# A nanobody against a bacterial SRPBCC family protein

The target is a bacterial SRPBCC family protein.

Target sequence: MFEIRKTMHIPQPPARVYAAARQVEKFPEVLPNLDSARVLEDEGNGSLITEWTATLKVGPMSKKIVWTERDIWNEAELSCRFELVKGDMKVYHGNWAFIEQDGGTQVQLNVDFELGIPMLGPMVNSIANQVMEQNCDELLEGLKAIAAQEAGSAG

Starting nanobody, numbered sequentially along the chain: QVKLQQSGGGLVQPGGSLRLSCAASESIENFFSVGWYRQAPGNQRELVATIVKDGSLVYADSVKGRFTISRDNAKNTVYLQMNNLEPGDTAVYYCNLVGLFFLGSYLEYWGQGTQVTVSS

The two are predicted to dock like this:
Amino acid sequence: MFEIRKTMHIPQPPARVYAAARQVEKFPEVLPNLDSARVLEDEGNGSLITEWTATLKVGPMSKKIVWTERDIWNEAELSCRFELVKGDMKVYHGNWAFIEQDGGTQVQLNVDFELGIPMLGPMVNSIANQVMEQNCDELLEGLKAIAAQEAGSAG
Amino acid sequence: QVKLQQSGGGLVQPGGSLRLSCAASESIENFFSVGWYRQAPGNQRELVATIVKDGSLVYADSVKGRFTISRDNAKNTVYLQMNNLEPGDTAVYYCNLVGLFFLGSYLEYWGQGTQVTVSS
Repeated sequence: MFEIRKTMHIPQPPARVYAAARQVEKFPEVLPNLDSARVLEDEGNGSLITEWTATLKVGPMSKKIVWTERDIWNEAELSCRFELVKGDMKVYHGNWAFIEQDGGTQVQLNVDFELGIPMLGPMVNSIANQVMEQNCDELLEGLKAIAAQEAGSAG
Repeated sequence: QVKLQQSGGGLVQPGGSLRLSCAASESIENFFSVGWYRQAPGNQRELVATIVKDGSLVYADSVKGRFTISRDNAKNTVYLQMNNLEPGDTAVYYCNLVGLFFLGSYLEYWGQGTQVTVSS
């Protein structure tokens, strides 16, 4: 089990940052490796089934990957819990929290994951965790960009 | 889809050497790991050696000092040089590529397997 725990400060109110994060379809606009994110189904009570597609560049070639999540949004708490519905990972779940701090929002992103192949040795596991941490950092930067765009356009 | 074509296995006496090759149909650069696993009958597939994205070389304790992993990115090929082979090295050997890209998924590709048999 690999654990990623990341925070980022975003200088907008928590409700705005929460709303920005819930607009999953906007993440492909700010994350160059993410091709699409869309809601497949609204299960009610804040629970959405979302499909995500991304492109891996392997030298001159591009490869597509696809996974599906259940994202359970809670507006009263300004949080989201998510879990894998369909994809290659053995374990994939986590949460977002949007906490008021210093006139803005401390965004907390927590992810637990495990690959479906045997991974041996603490060195390989540590490097895998570092790669996935970098992916989480890019996601948080994307959220910051989306939140900033909406602050500039809000009437 | 990346295809992995393996070669170089066979029957060898204890103390002998073999070199395994795995040619990918596409570039193997920038994968998280490029490596070799093996599986003896009745056992789980286990890591033998891998090249990790940061350049680190990782070996199972049982093969350290005897096996050397290398790659040639221009040929999209990964190699496993196996020296001083022992009967305990008898297994089907699989080459493997793993890509870690975005949250929620990863890519893995496996070769078809190459039998290595070490016997007198």

Every structure here is computed, and every verdict on binding comes from a prediction rather than a measurement.

## Around the target's Met123 and Val124

We begin with Ser33Ala + Val58Glu. The binder's Ser33, in CDR1, has no steady partner, while its Val58, in CDR2, rests against the target's Val124.

The modelled interface improves, and we keep both mutations. Ala33 grazes the target's Val124, while Glu58 lies against Gly121 and Met123 and hydrogen-bonds to the Met123 backbone. That polar anchor may explain the gain, though we cannot separate the two mutations.

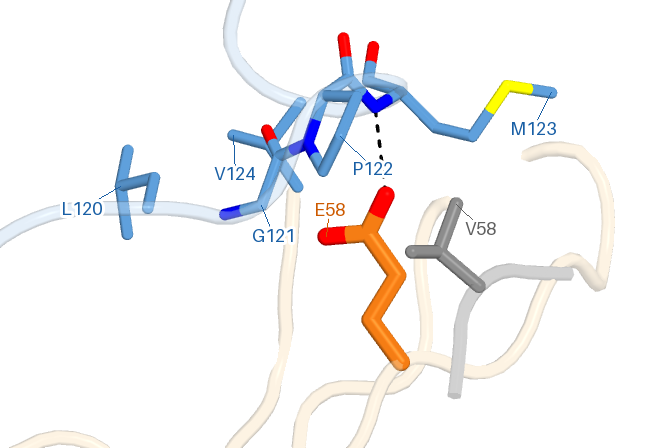
Val58Glu near the target's Gly121, Met123 and Val124, with the old side chain gray, the new one orange and target residues blue. In every panel, a dashed line is a polar contact in that particular model; the text goes by what most predictions agree on, which may be fewer bonds.

## CDR3 and the surface around the target's Trp67

Next comes Phe32Leu + Leu103Asp. Phe32 covers the target's Val124, Ile127 and Ala128. Leu103, in CDR3, meets the target's Trp67, Tyr92, Asn135 and Leu139, and its backbone hydrogen-bonds to Asn135.

The result is a large predicted loss, with no reliable placement of the nanobody. Burying a charge among mostly hydrophobic neighbours is a plausible cause.

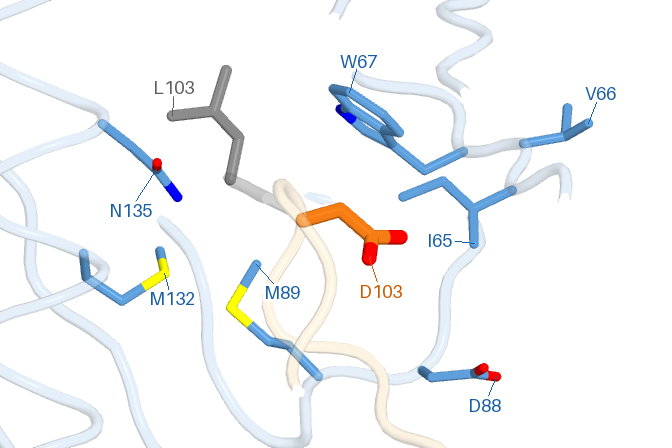
Leu103Asp with the target's Trp67, Met89, Met132 and Asn135.

Asp54Val + Leu103Tyr changes the same leucine, along with a CDR2 aspartate that brushes the target's Met123 and Ile127.

Here the modelled interface deteriorates, and the binding position is uncertain. Tyrosine may be too bulky for the leucine's space, but losing the aspartate could also matter.

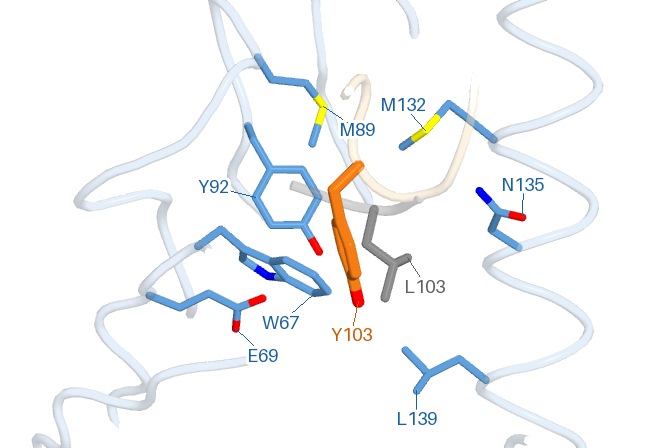
Leu103Tyr beside the target's Trp67, Tyr92, Asn135 and Leu139.

Now consider Ser105Met + Tyr109Arg. Ser105 sits against the target's Ile65 and Trp67 and hydrogen-bonds to Asp88. Tyr109 only skims the target's Lys63.

Predicted binding falls sharply, leaving no trustworthy model of the complex. Methionine cannot replace the serine's hydroxyl and may crowd the site, while arginine could bring a positive charge near the target's lysine.

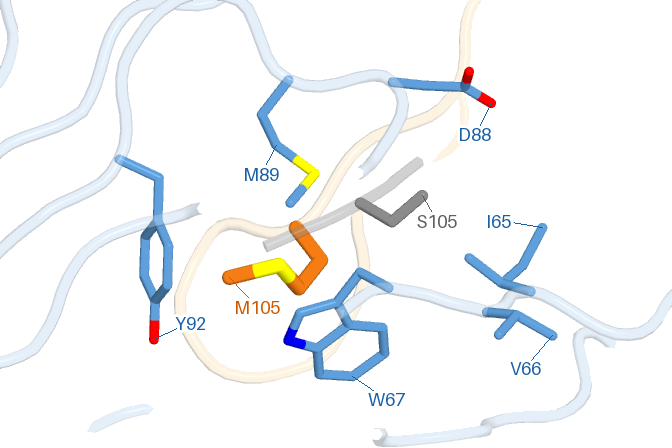
Ser105Met among the target's Ile65, Trp67 and Asp88.

In Glu58Asp + Val98Ile + Phe102Gln, the glutamate is our anchor to the target's Met123. Val98 touches the target's Ile117, and Phe102 meets Leu34, Trp67 and Asn135.

This brings a large predicted loss and no dependable arrangement. The shorter aspartate may miss the backbone, and glutamine gives up a broad hydrophobic face, but neither explanation is isolated.

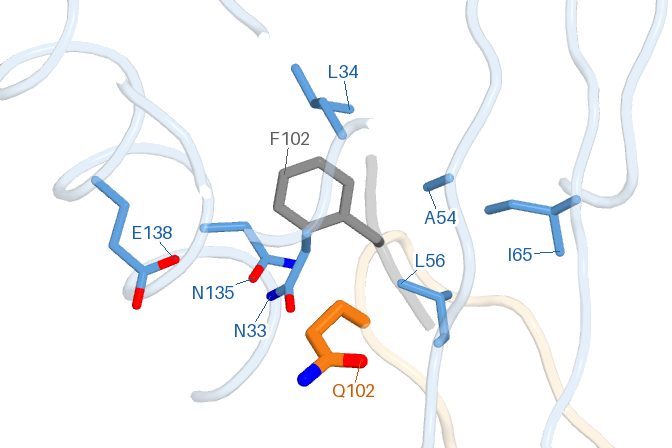
Phe102Gln near the target's Asn33, Leu34 and Asn135.

Take Ser56Arg + Leu103Val + Tyr106Phe. Ser56 grazes the target's Met123, and Leu103 still spans Trp67 to Leu139. Tyr106 lies against the target's Asp88, Met89, Leu115 and Ile117 and hydrogen-bonds to the Gly116 backbone.

We get a predicted loss, so the first variant remains the best design so far. Arg56 gains a hydrogen bond to the target's Gln130, but Phe106 loses the one to Gly116. Val103 keeps the target's Trp67 and Tyr92 while losing Asn135 and Leu139, which suggests it is too short.

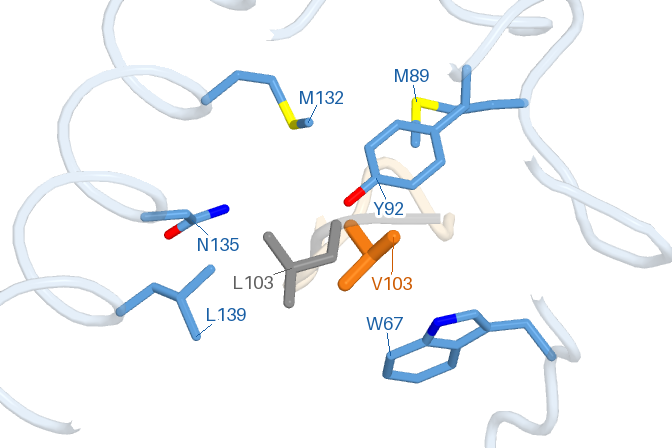
Leu103Val with the target's Trp67, Tyr92, Asn135 and Leu139.

Phe101Gly + Gly104Pro alters the middle of CDR3. Phe101 reaches the target's Met89, Phe113, Ala128, Val131 and Met132, whereas Gly104 only skirts the surface around Trp67, Met89 and Tyr92.

This gives a predicted gain, and both mutations carry forward. Gly101 makes little contact, but Pro104 settles against the target's Trp67, Met89 and Tyr92, and the binder's Leu100 regains contact with Ala128. Proline may stiffen the loop while glycine lets it turn, which could outweigh losing the aromatic ring.

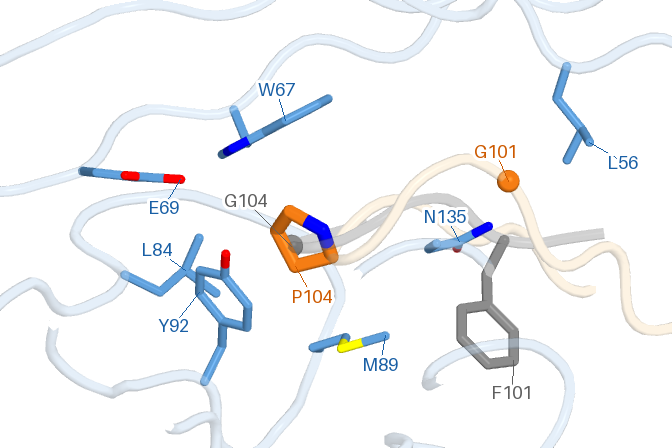
Phe101Gly + Gly104Pro with the target's Leu56, Trp67, Met89, Tyr92 and Asn135.

## Between the target's Leu56 strand and Ile127 helix

We turn to Phe32Leu + Leu57Thr + Gly99Asn. Phe32 still covers the target's Val124, Ile127 and Ala128. Leu57 has a faint contact with the target's Met123, as does Gly99 with Leu56.

The modelled interface improves, making this the best design so far. Leu32 keeps only the target's Ile127, and Thr57 stays peripheral. Asn99 now lies against the target's Leu56 and Val58, perhaps filling space that glycine left empty. With leucine tolerated at 32 here, Asp103 becomes the likelier cause of the second variant's loss.

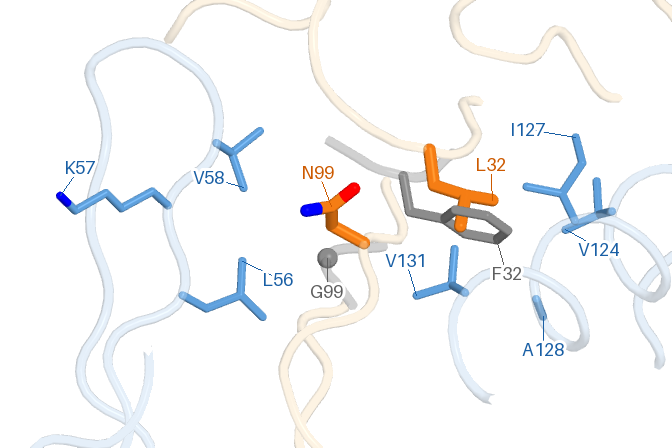
Phe32Leu + Gly99Asn with the target's Leu56, Val58, Val124 and Ile127.

Ser56Met + Thr57Phe enlarges two CDR2 residues. The serine now rests on the target's Met123, and the threonine just reaches it.

The outcome is a predicted loss. Both replacements make much the same contacts as before, and the binder's Trp110 loses the target's Pro118. The extra bulk finds no new partner, but the contacts do not clearly explain the decline.

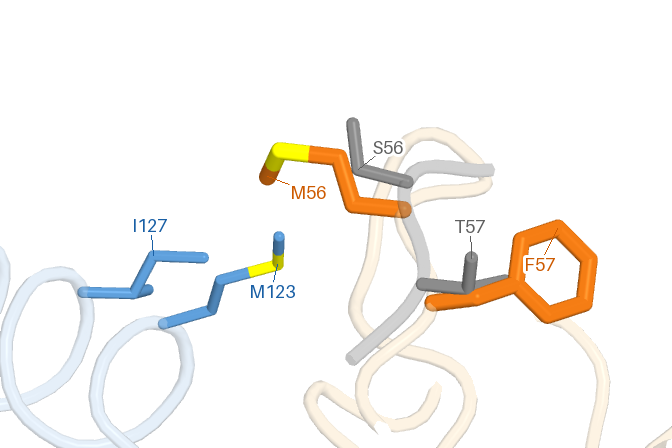
Ser56Met + Thr57Phe beside the target's Met123 and Ile127.

With Phe31Lys + Gly101His + Ser105Phe, we change CDR1 and CDR3 together. Phe31 touches the target's Val58, Gly101 brushes Leu56 and Asn135, and Ser105 sits against Ile65.

The modelled interface deteriorates badly, and the nanobody has no convincing position. As with methionine, a large residue at 105 may not fit, though lysine beside a hydrophobic partner or the loss of glycine's flexibility could contribute.

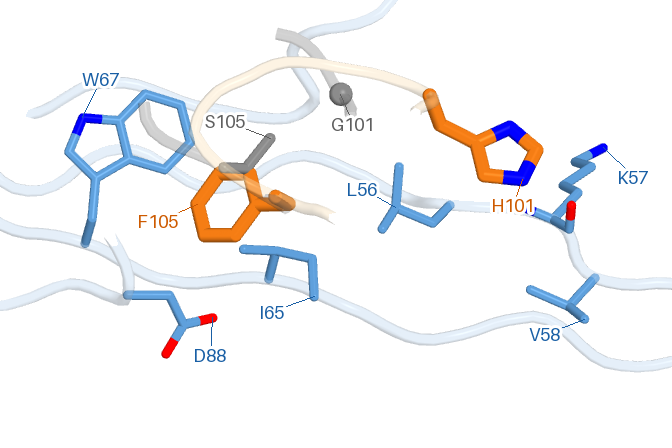
Gly101His + Ser105Phe near the target's Leu56, Ile65, Trp67 and Asp88.

## The target's Ile117 loop and the flanks of CDR3

Next is Asn30Ser + Val98Leu + Tyr106Phe. Asn30 touches the target's Val58 and Gly59, and Val98 touches Ile117. Tyr106 meets the target's Asp88, Met89, Leu115 and Ile117, now hydrogen-bonding to the Asp88 backbone.

We see a predicted gain and keep all three mutations. Ser30 retains the target's Val58, Leu98 retains Ile117, and the binder's Leu107 picks up Ile65. Phe106 keeps the tyrosine's neighbours without its hydrogen bond, so the ring seems to matter more than the hydroxyl. Closer hydrophobic packing may explain the gain.

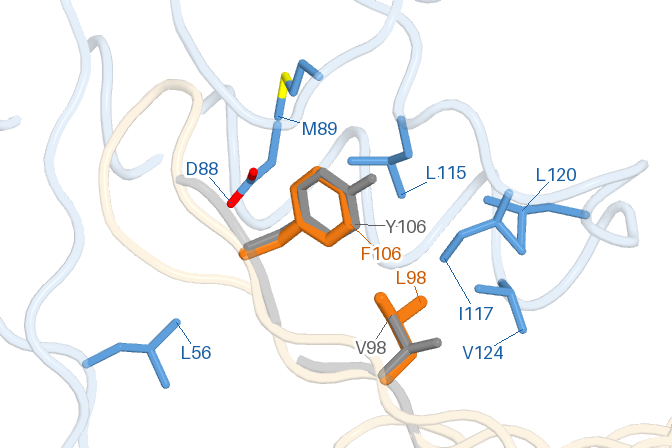
Val98Leu + Tyr106Phe with the target's Asp88, Met89, Leu115 and Ile117.

Ser56Tyr + Leu107Phe introduces two aromatic rings. Ser56 lightly touches the target's Met123, while Leu107 lies across Leu56, Lys63 and Ile65.

A large predicted loss follows. Tyr56 rests on the target's Met123, and Phe107 trades Ile65 for Val58. The binder's framework residues Tyr37 and Arg45 both lose the target's Pro118, suggesting that the added bulk shifts the nanobody.

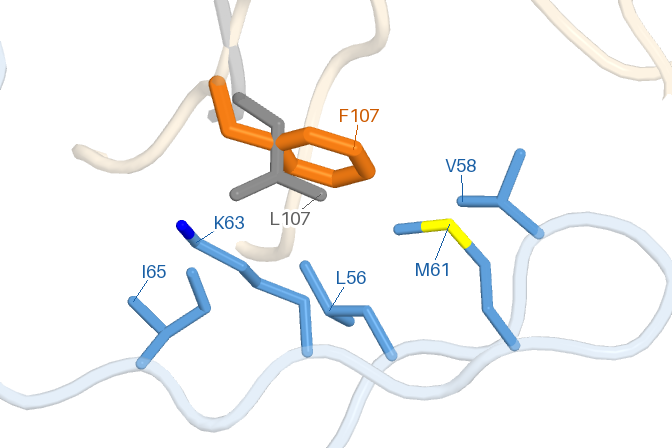
Leu107Phe among the target's Leu56, Val58, Lys63 and Ile65.

In Leu98Asn + Phe106Ile + Glu108Asp, all three original residues neighbour the target's Ile117, the glutamate only marginally. Phe106 also covers the target's Asp88, Met89 and Leu115.

The modelled interface deteriorates severely, with no reliable geometry to inspect. Making 98 polar and removing the flat ring at 106 probably strips hydrophobic cover from this patch.

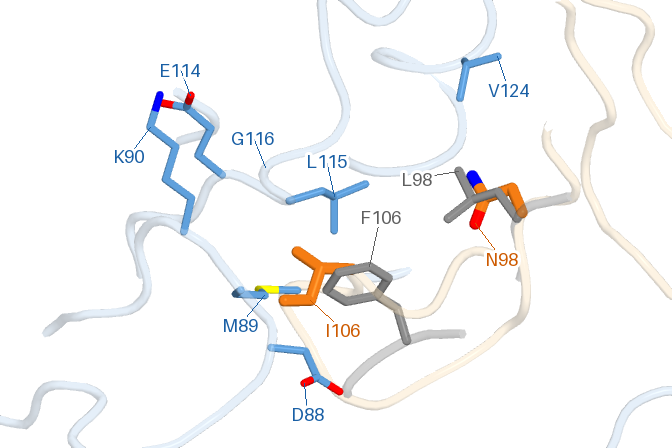
Leu98Asn + Phe106Ile, laid onto the earlier design's pose, with the target's Asp88, Met89 and Leu115.

Now we try Asn99Asp + Leu107Tyr + Tyr109Arg. Asn99 contacts the target's Leu56 and Val58, Leu107 contacts Leu56, Lys63 and Ile65, and Tyr109 grazes Met61.

The prediction is a loss. Asp99 lets go of the target's Val58, and Arg109 finds no steady partner. Tyr107, like phenylalanine, loses the target's Ile65, so an aromatic ring may fit here less well than leucine.

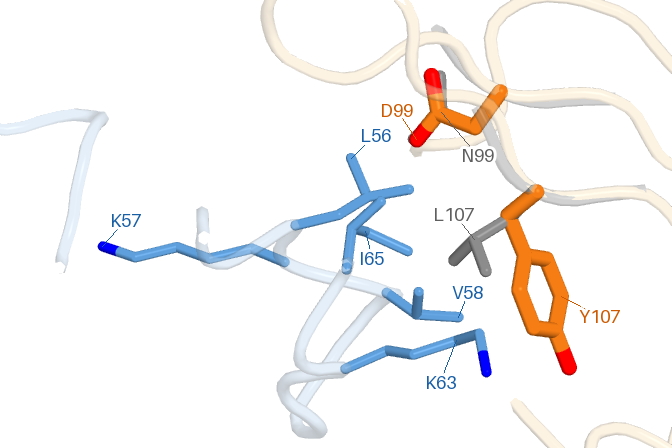
Asn99Asp + Leu107Tyr with the target's Leu56, Val58, Lys63 and Ile65.

## CDR3 along the target's Asn135 helix

Leu98Ile + Leu100Val + Phe102Leu keeps all three positions hydrophobic. Leu98 touches the target's Ile117, and Leu100 meets Leu115, Ala128 and Val131. Phe102 reaches the target's Leu31, Asn33, Leu34 and Asn135.

The modelled interface deteriorates. Ile98 holds the target's Ile117, but Val100 exchanges Leu115 for Met132, and Leu102 loses Leu31 and Asn33. Reach and shape appear to matter beyond hydrophobicity alone.

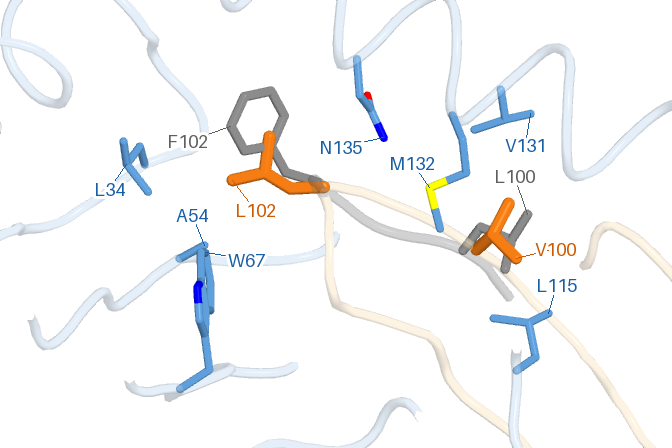
Leu100Val + Phe102Leu near the target's Leu34, Leu115, Val131 and Asn135.

Then there is Leu100Phe + Leu103Pro + Pro104Gly. Leu100 touches the target's Leu115, Ala128 and Val131, and Leu103 meets Tyr92 and Asn135. Pro104 nestles against the target's Trp67, Leu84, Met89 and Tyr92.

This produces a large predicted loss. Phe100 keeps the same partners, but Pro103 loses the target's Asn135. Gly104 forms a backbone hydrogen bond with the target's Asp88 while giving up the proline's packing. Moving the proline probably reshapes the loop, and the binder's Phe102 does shift toward the target's Ala54, Ile65 and Trp67.

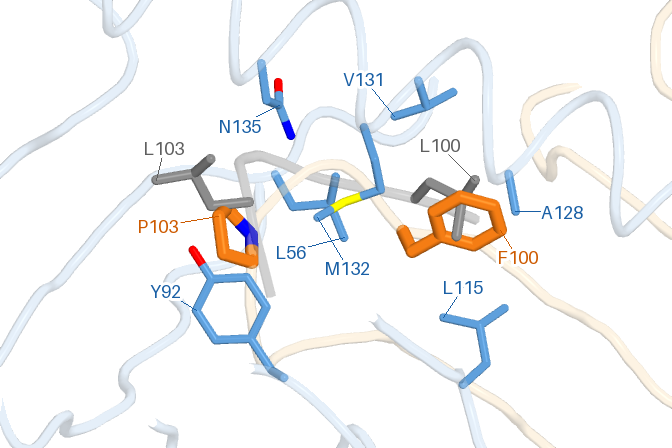
Leu100Phe + Leu103Pro with the target's Tyr92, Leu115, Val131, Met132 and Asn135.

## The whole interface

The best design overall is the Asn30Ser + Val98Leu + Tyr106Phe variant, which inherits Phe32Leu + Ser33Ala + Leu57Thr + Val58Glu + Gly99Asn + Phe101Gly + Gly104Pro. It shows a large predicted gain over the start, and its interface is modelled with confidence.

Final sequence: QVKLQQSGGGLVQPGGSLRLSCAASESIESFLAVGWYRQAPGNQRELVATIVKDGSTEYADSVKGRFTISRDNAKNTVYLQMNNLEPGDTAVYYCNLLNLGFLPSFLEYWGQGTQVTVSS

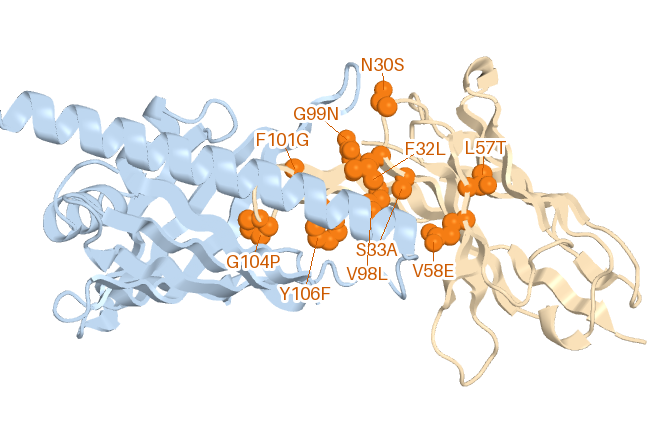
The final complex, with the target pale blue, the binder pale orange and side chains that differ from the start as orange spheres.

So what does this target want? Because the mutations came in groups, individual preferences remain inferences. The predictions favor a largely hydrophobic CDR3, with leucines at 100 and 103 against the target's helix and another at 107 reaching its Ile65. They favor aromatic rings at 102 and 106, glycine at 101 paired with proline at 104, a small serine at 105 and a neutral asparagine at 99.

Around that core, the predictions favor the binder's Leu98 against the target's Ile117, its framework against Pro118, and its Glu58 hydrogen-bonded to the Met123 backbone. They disfavor bulky residues at binder positions 56 and 105, aromatic rings at 107, smaller side chains at 102 and 106, and any of the tested replacements for Leu103.